The site studied here, on the metalloproteinase inhibitor tag-225 from Ascarididae, poses a problem of mixed chemistry. A largely greasy helix with a few charged side chains leads into loops rich in cysteine and proline, where nonpolar patches alternate with backbone groups that need hydrogen-bond partners. A 63-residue, two-helix minibinder had to meet both kinds of surface. Every structure and outcome described here was computed, and none was measured.

Target sequence: MRFILTAALFSTILEVSTACSCLPTTPAESYNLADWLSHVRVLSKREMNNIVHRQEIVYTVQHINIYKNTKGRQLLSPEIWTPKETATCGVPFLEPEKEYLLPGFYDNDSKLNINLCSPILEWKDVSDDIKSKLKAGEFSKKTST

Starting binder: DEEEKLIRIIKIIIIIQIIIKIEQIKYILNNYKGFKKQNPYQYKDLKKQLIFLLFLLKIVESL

Each variant was made from the running best, initially the starting binder, and compared with it. All mutations were in the binder, and residues belong to the binder unless assigned to the target.

## Variant 1

I28->Y/P40->Q/Y41->E/L56->D changed residues that lay against target P24, L121, the F93/I120 pair and T12, respectively. The variant scored below the starting binder and could not be placed reliably on the target. Putting polar or charged groups into mostly nonpolar contacts probably removed favorable burial, though no single mutation could be blamed.

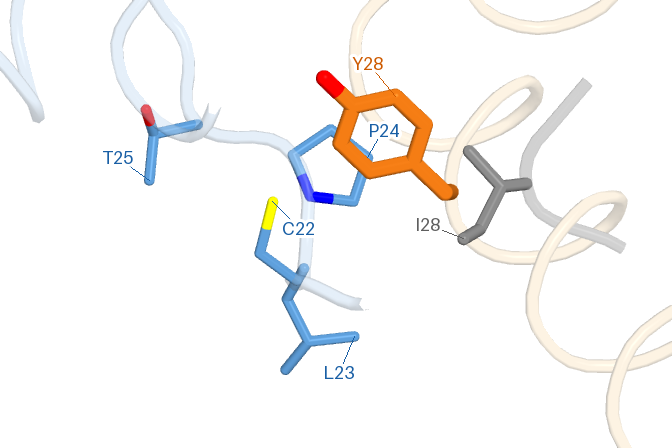
I28->Y, laid onto the earlier design's pose near target C22, L23, P24 and T25, with the old side chain gray, the new one orange and target residues blue. In every panel, a dashed line is a polar contact in that particular model; the discussion ignores those that don't recur across predictions.

## Variant 2

In E4->I/K21->I/N39->Y, E4 had formed a salt bridge with target R2, and K21 a hydrogen bond with target S21. N39 had bonded to the backbone of target T25 and touched P119. Predicted affinity fell, and the binding geometry became uncertain. Isoleucine can make neither polar interaction, and tyrosine may have been too large for the place of N39.

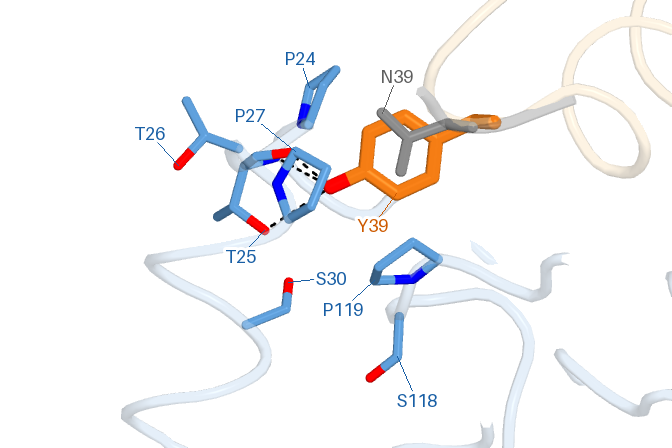
N39->Y near target T25, T26, P27 and P119.

## Variant 3

I7->F/I10->L/I28->F altered the first helix, where I7 grazed target L5, T6 and L9, I10 rested on target L9, and I28 on target P24. The modelled interaction got weaker, with no dependable arrangement of the chains. All three positions stayed hydrophobic, so shape was the likelier problem, perhaps the bulk of the aromatic rings.

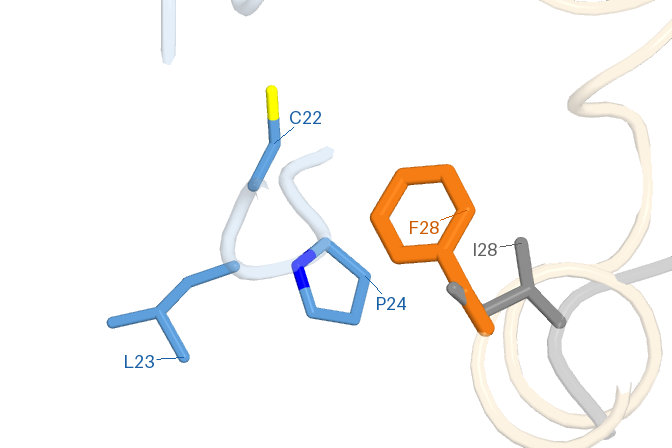
I28->F beside target C22, L23 and P24.

## Variant 4

E3->L/K11->R/Y41->F/L63->R replaced a salt-bridge partner of target R2, a lysine without steady contact, the tyrosine on target F93 and I120, and the terminal leucine on target L5. It scored below the running best, and its placement was unresolved. Losing an acid near the target's arginine and putting a charge against its leucine were both plausible costs.

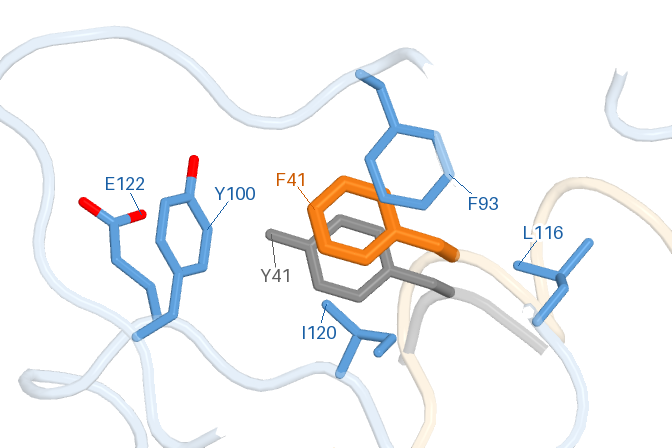
Y41->F among target F93, Y100, L116 and I120.

## Variant 5

I10->L/I14->A/Q17->L/D45->Y involved both helices. I10 had touched target L9, I14 had covered target L9, T12 and I13, and Q17 had only brushed target V16. D45 had hydrogen-bonded to target T86 beside L116. Predicted affinity rose, and this variant became the running best.

L10, A14, L17 and the binder's own I13 now gathered around target I13, with L10 still on target L9. Y45 spread across target C20, T86, A87 and L116. Broader nonpolar burial in these regions probably outweighed the lost contacts, which included those of F35 with target P24 and of N39 with target T25 and P119. The mutations' separate contributions were unknown.

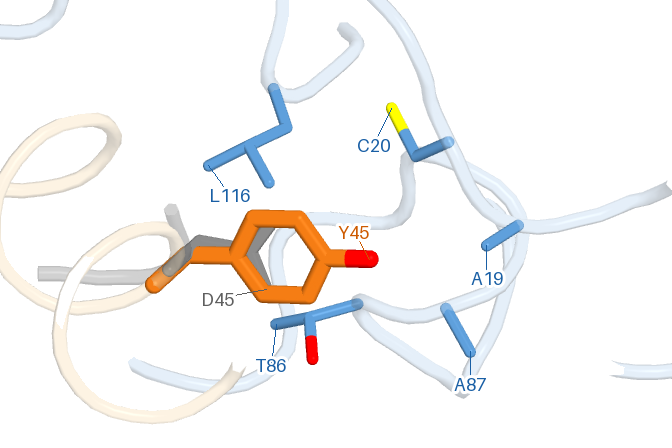
D45->Y against target A19, C20, T86, A87 and L116.

## Variant 6

F35->M changed a loop residue that by now scarcely reached target P24. The modelled interaction was essentially unchanged, and the mutation was not kept. M35 made no steady contact, N39 recovered its contacts with target T25 and P119, and E3 lost its salt bridge to target R2. The ring at position 35 appeared to contribute little.

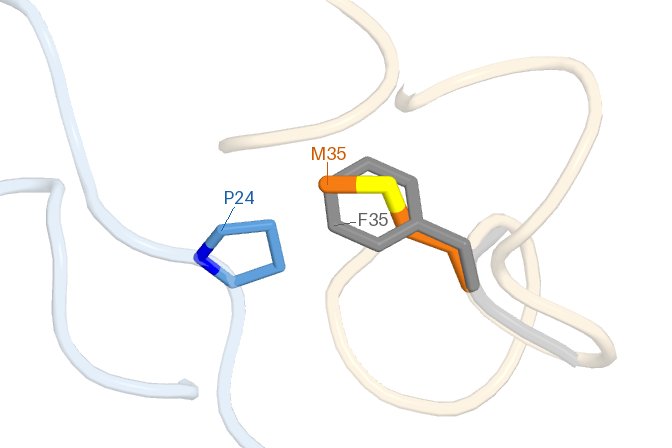
F35->M near target P24.

## Variant 7

L17->T/Y41->W/Q49->M altered the leucine on target I13, the tyrosine on target F93 and I120, and a glutamine now at the fringe of target A19 and C20. The variant scored far below the running best and had no trustworthy docked structure. Threonine offers less nonpolar surface and favors helices less than leucine, while tryptophan may have overfilled the space at position 41.

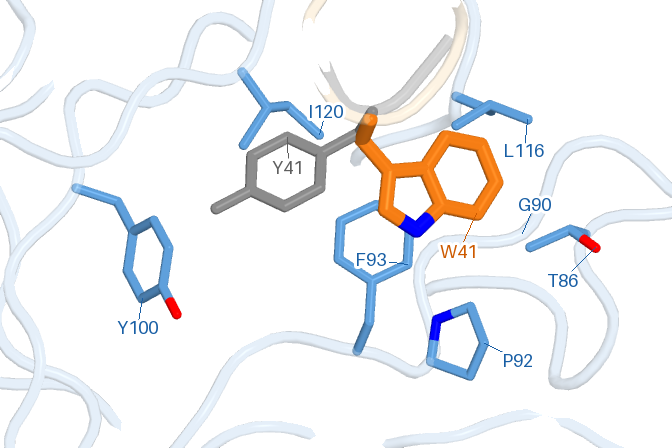
Y41->W, laid onto the earlier design's pose, near target F93, Y100, L116 and I120.

## Variant 8

With L10->I/Y32->P/Y45->Q, the affected contacts were L10 on target L9 and I13, Y32 on target P24, and Y45 on target C20, T86, A87 and L116. Predicted affinity fell sharply, leaving the binder's position in doubt. Removing both rings probably stripped much of the cover from the target's loops, and proline may also have distorted the binder's loop.

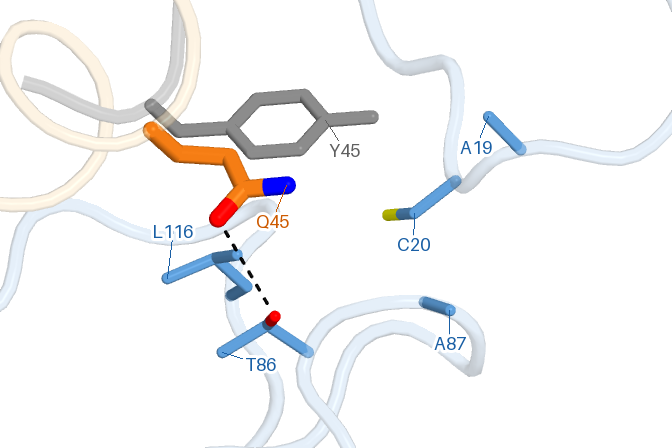
Y45->Q beside target C20, T86, A87 and L116.

## Variant 9

L6->Q/Y32->L/F35->V/Y45->F changed the same tyrosines, Y32 on target P24 and Y45 in the patch around target T86 and L116. L6 and F35 had only skimmed target T6 and P24, respectively. The modelled interaction weakened, and no reliable complex emerged. Keeping a ring at position 45 was not enough in this combination; the loss could have come from its missing hydroxyl, the smaller loop residues or the mutation at position 6.

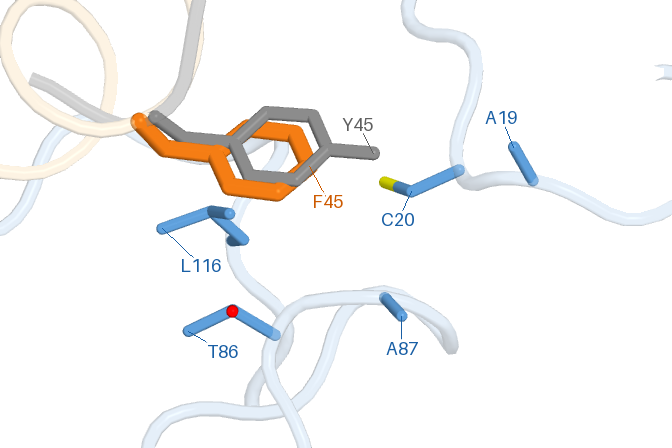
Y45->F beside target C20, T86, A87 and L116.

## Variant 10

Q38->D shortened a loop side chain resting on target P27 and gave it a negative charge. It scored above the running best and took its place, a gain attributable to this mutation alone.

D38 still lay on target P27. Nearby, Y32 gained a hydrogen bond to the backbone of target T25 and N39 returned to target P119, while E3 lost its salt bridge to target R2. Since D38 found no new partner, the benefit was probably indirect, with aspartate settling the loop into a shape that presented its neighbors better.

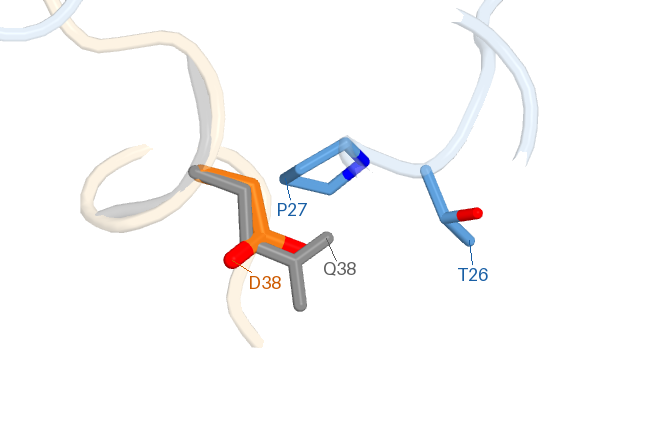
Q38->D next to target T26 and P27.

## Variant 11

L10->M/I28->V/Q42->H/Q49->V changed L10 on target L9 and I13, I28 on target P24, and Q49 at the edge of target A19 and C20. Q42 had nestled against target L116 and C117, hydrogen-bonding to their backbone. Predicted affinity dropped steeply, and the chains had no convincing arrangement. Q42->H was a reasonable suspect, because a rigid imidazole cannot easily reproduce the reach and bonding geometry of a glutamine amide.

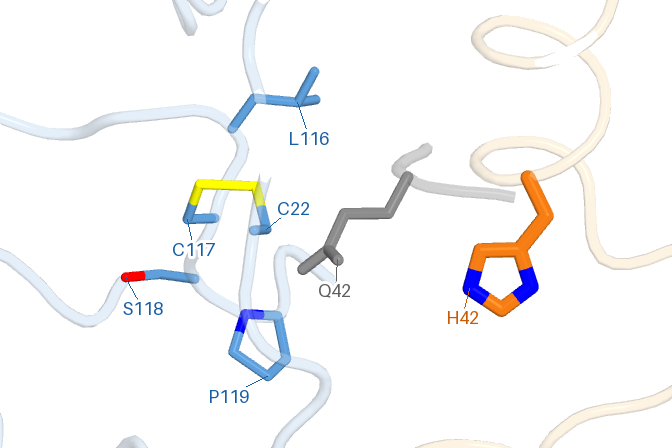
Q42->H, laid onto the earlier design's pose, near target L116, C117, S118 and P119.

## Variant 12

A14->Y/L17->I/L63->N replaced two residues on target I13 and the leucine on target L5 and L9. The variant scored below the running best.

Y14 reached target L9, T12 and I13 and hydrogen-bonded to T12, and L53 picked up target V16. However, I17 only grazed target V16, N63 had no steady partner, I7 left target R2 and L5, and L10 left target L9. The large tyrosine may have made its own contacts at the expense of the helix's overall fit, although the other mutations could also explain the loss.

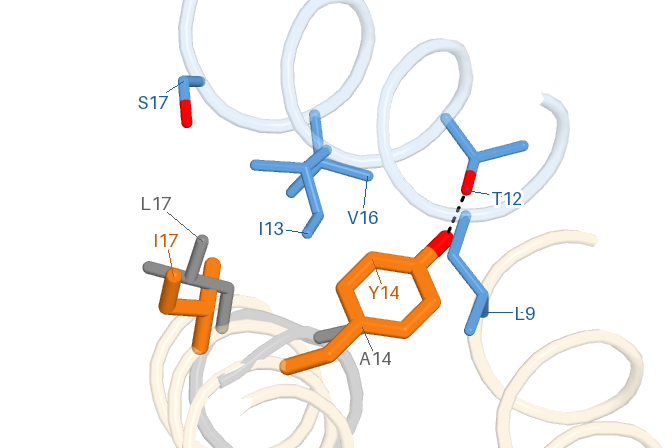
A14->Y/L17->I facing target L9, T12, I13 and V16.

## Variant 13

In E4->R/I13->L/I28->V/Y41->F, E4 had been in marginal contact with target R2. Binder I13 had rested on target I13, I28 on target P24, and Y41 on target F93 and I120. Predicted affinity held level, so the running best stood.

V28 and F41 preserved their contacts, suggesting that neither the extra carbon of isoleucine nor the tyrosine hydroxyl was essential. L13 drew back from target I13, and R4 brought a like charge near target R2, without evident net cost.

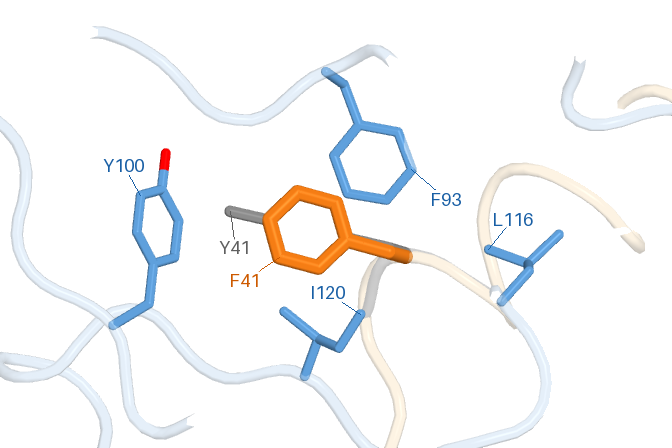
Y41->F near target F93, Y100, L116 and I120.

## Variant 14

I20->A trimmed a first-helix residue with no steady target contact. The variant scored about the same and was set aside. A20 was likewise out of contact, although E4 settled against target R2. Bulk at position 20 seemed unnecessary for the interface.

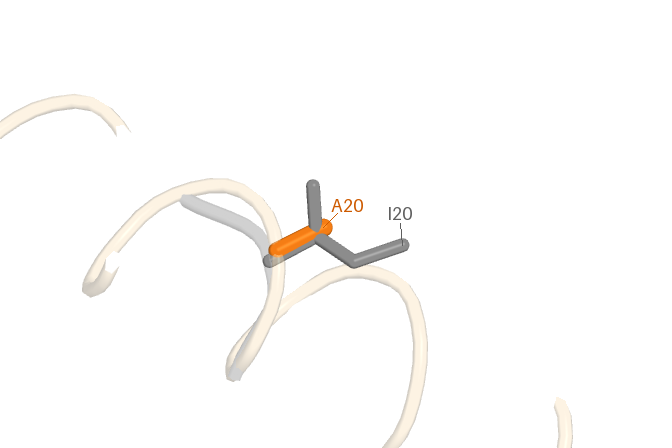
I20->A, with no target residue close enough to be drawn.

## Variant 15

E23->K/N30->K/Y41->F/Q49->M changed two positions off the interface, the ring on target F93 and I120, and the glutamine bordering target A19 and C20. The modelled interaction was about as strong as before, and none of the mutations was retained. The lysines found no partner, M49 just reached target A19, and F41 again kept the ring's contacts. This made Y41->F an unlikely sole cause of the loss in variant 4.

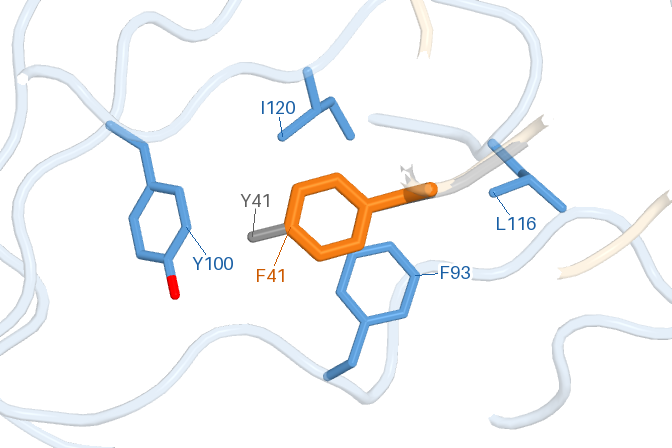
Y41->F with target F93, Y100, L116 and I120.

## Variant 16

I18->W/D38->F/Y41->W/Q42->I replaced I18, which brushed target T12 and V16, and D38, which lay on target P27. It also replaced Y41 on target F93 and I120, and Q42, bonded to the backbone of target L116 and C117. The modelled interaction got much weaker, with no credible placement. Isoleucine cannot make the side-chain hydrogen bonds of Q42, and the larger rings may have crowded the interface. As in variants 7 and 11, a large loss accompanied tryptophan at 41 or removal of Q42, but neither was tested alone.

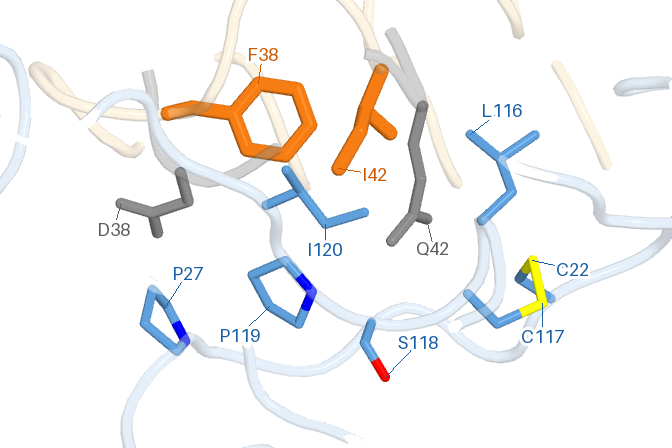
Q42->I/D38->F, laid onto the earlier design's pose, near target P27, L116, C117 and P119.

## Variant 17

K5->E/F52->Y/L54->K changed two residues without steady target contacts, along with F52, which lightly touched target E15. Predicted affinity rose, and the variant became the running best.

Y52 lay against target E15 and hydrogen-bonded to it, and E4 gained contact with target R2. A hydroxyl donor within reach of a carboxylate was the most direct explanation. E5 and K54 remained off the interface, but indirect effects on charge or helix stability could not be excluded.

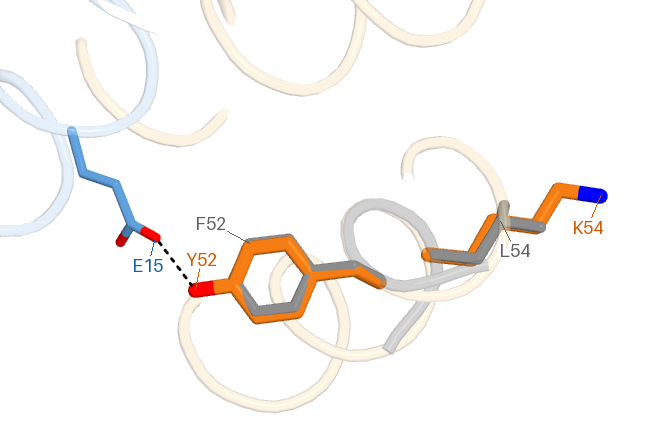
F52->Y/L54->K, with target E15.

## Variant 18

I19->K/K33->P/Q49->M altered two residues lacking steady contacts and the glutamine that skirted target A19. The variant scored on a par with the running best, which was retained. K19 and P33 stayed out of contact, and M49 remained at the margin of target A19, consistent with these positions contributing little to the interface.

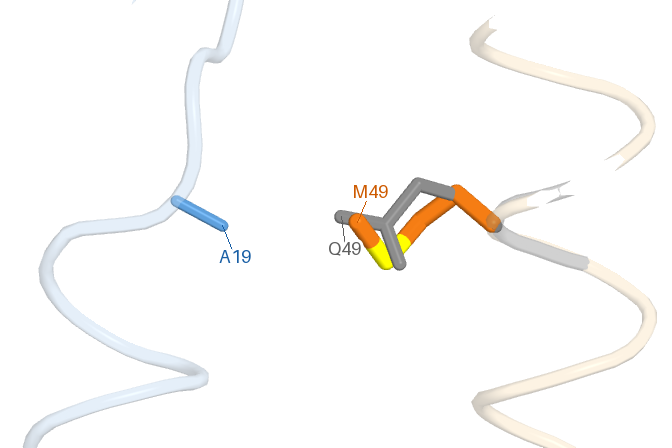
Q49->M near target A19.

## The resulting design

Variant 17 was the best overall. It carried K5->E/I10->L/I14->A/Q17->L/Q38->D/D45->Y/F52->Y/L54->K, scored far above the starting binder and had a confidently predicted interface.

Final binder: DEEEELIRILKIIAIILIIIKIEQIKYILNNYKGFKKDNPYQYKYLKKQLIYLKFLLKIVESL

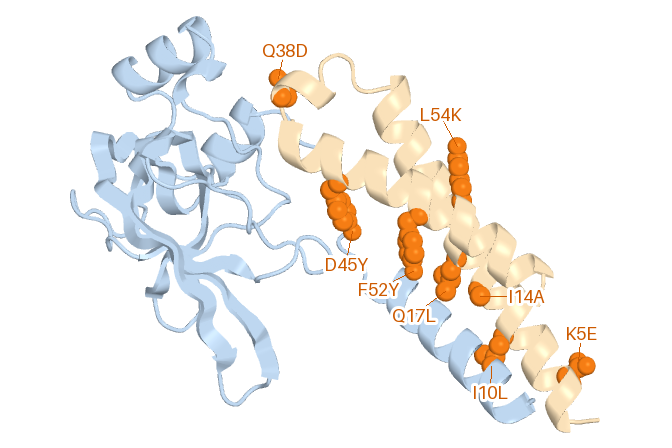
The whole final complex, with the target pale blue, the binder pale orange and side chains that differ from the start shown as orange spheres.

## What the predictions favored

Along the target's helix, the predictions favored an aliphatic face: L10, I13, a small A14 and L17 around target I13, with I7 and L63 on target L5 and L56 on target T12. Tyrosine at 52 supplied a hydrogen-bond donor for target E15. The acids D1, E3 and E4 surrounded target R2, although a charge reversal at position 4 was tolerated in one combination.

At the target's loops, the preferred side chains combined nonpolar contact with backbone hydrogen bonding. Y32 covered target P24 and bonded to T25, Q42 engaged target L116 and C117, and Y45 lay across target C20, T86 and L116 while bonding to C20. Aspartate was preferred to glutamine at 38, beside target P27, while N39 and P40 met target P119 and L121. Position 28 accepted isoleucine or valine against target P24, and position 41 accepted tyrosine or phenylalanine against target F93 and I120. Positions 19, 20, 23, 30, 33, 35 and 49 had room for change.

The changes to avoid were inferred from combined mutations and are therefore less certain: aromatic bulk at 14 or 28, tryptophan or an acid at 41, polar or charged replacements for L56 and L63, and loss of L17, Y32, Q42 or Y45.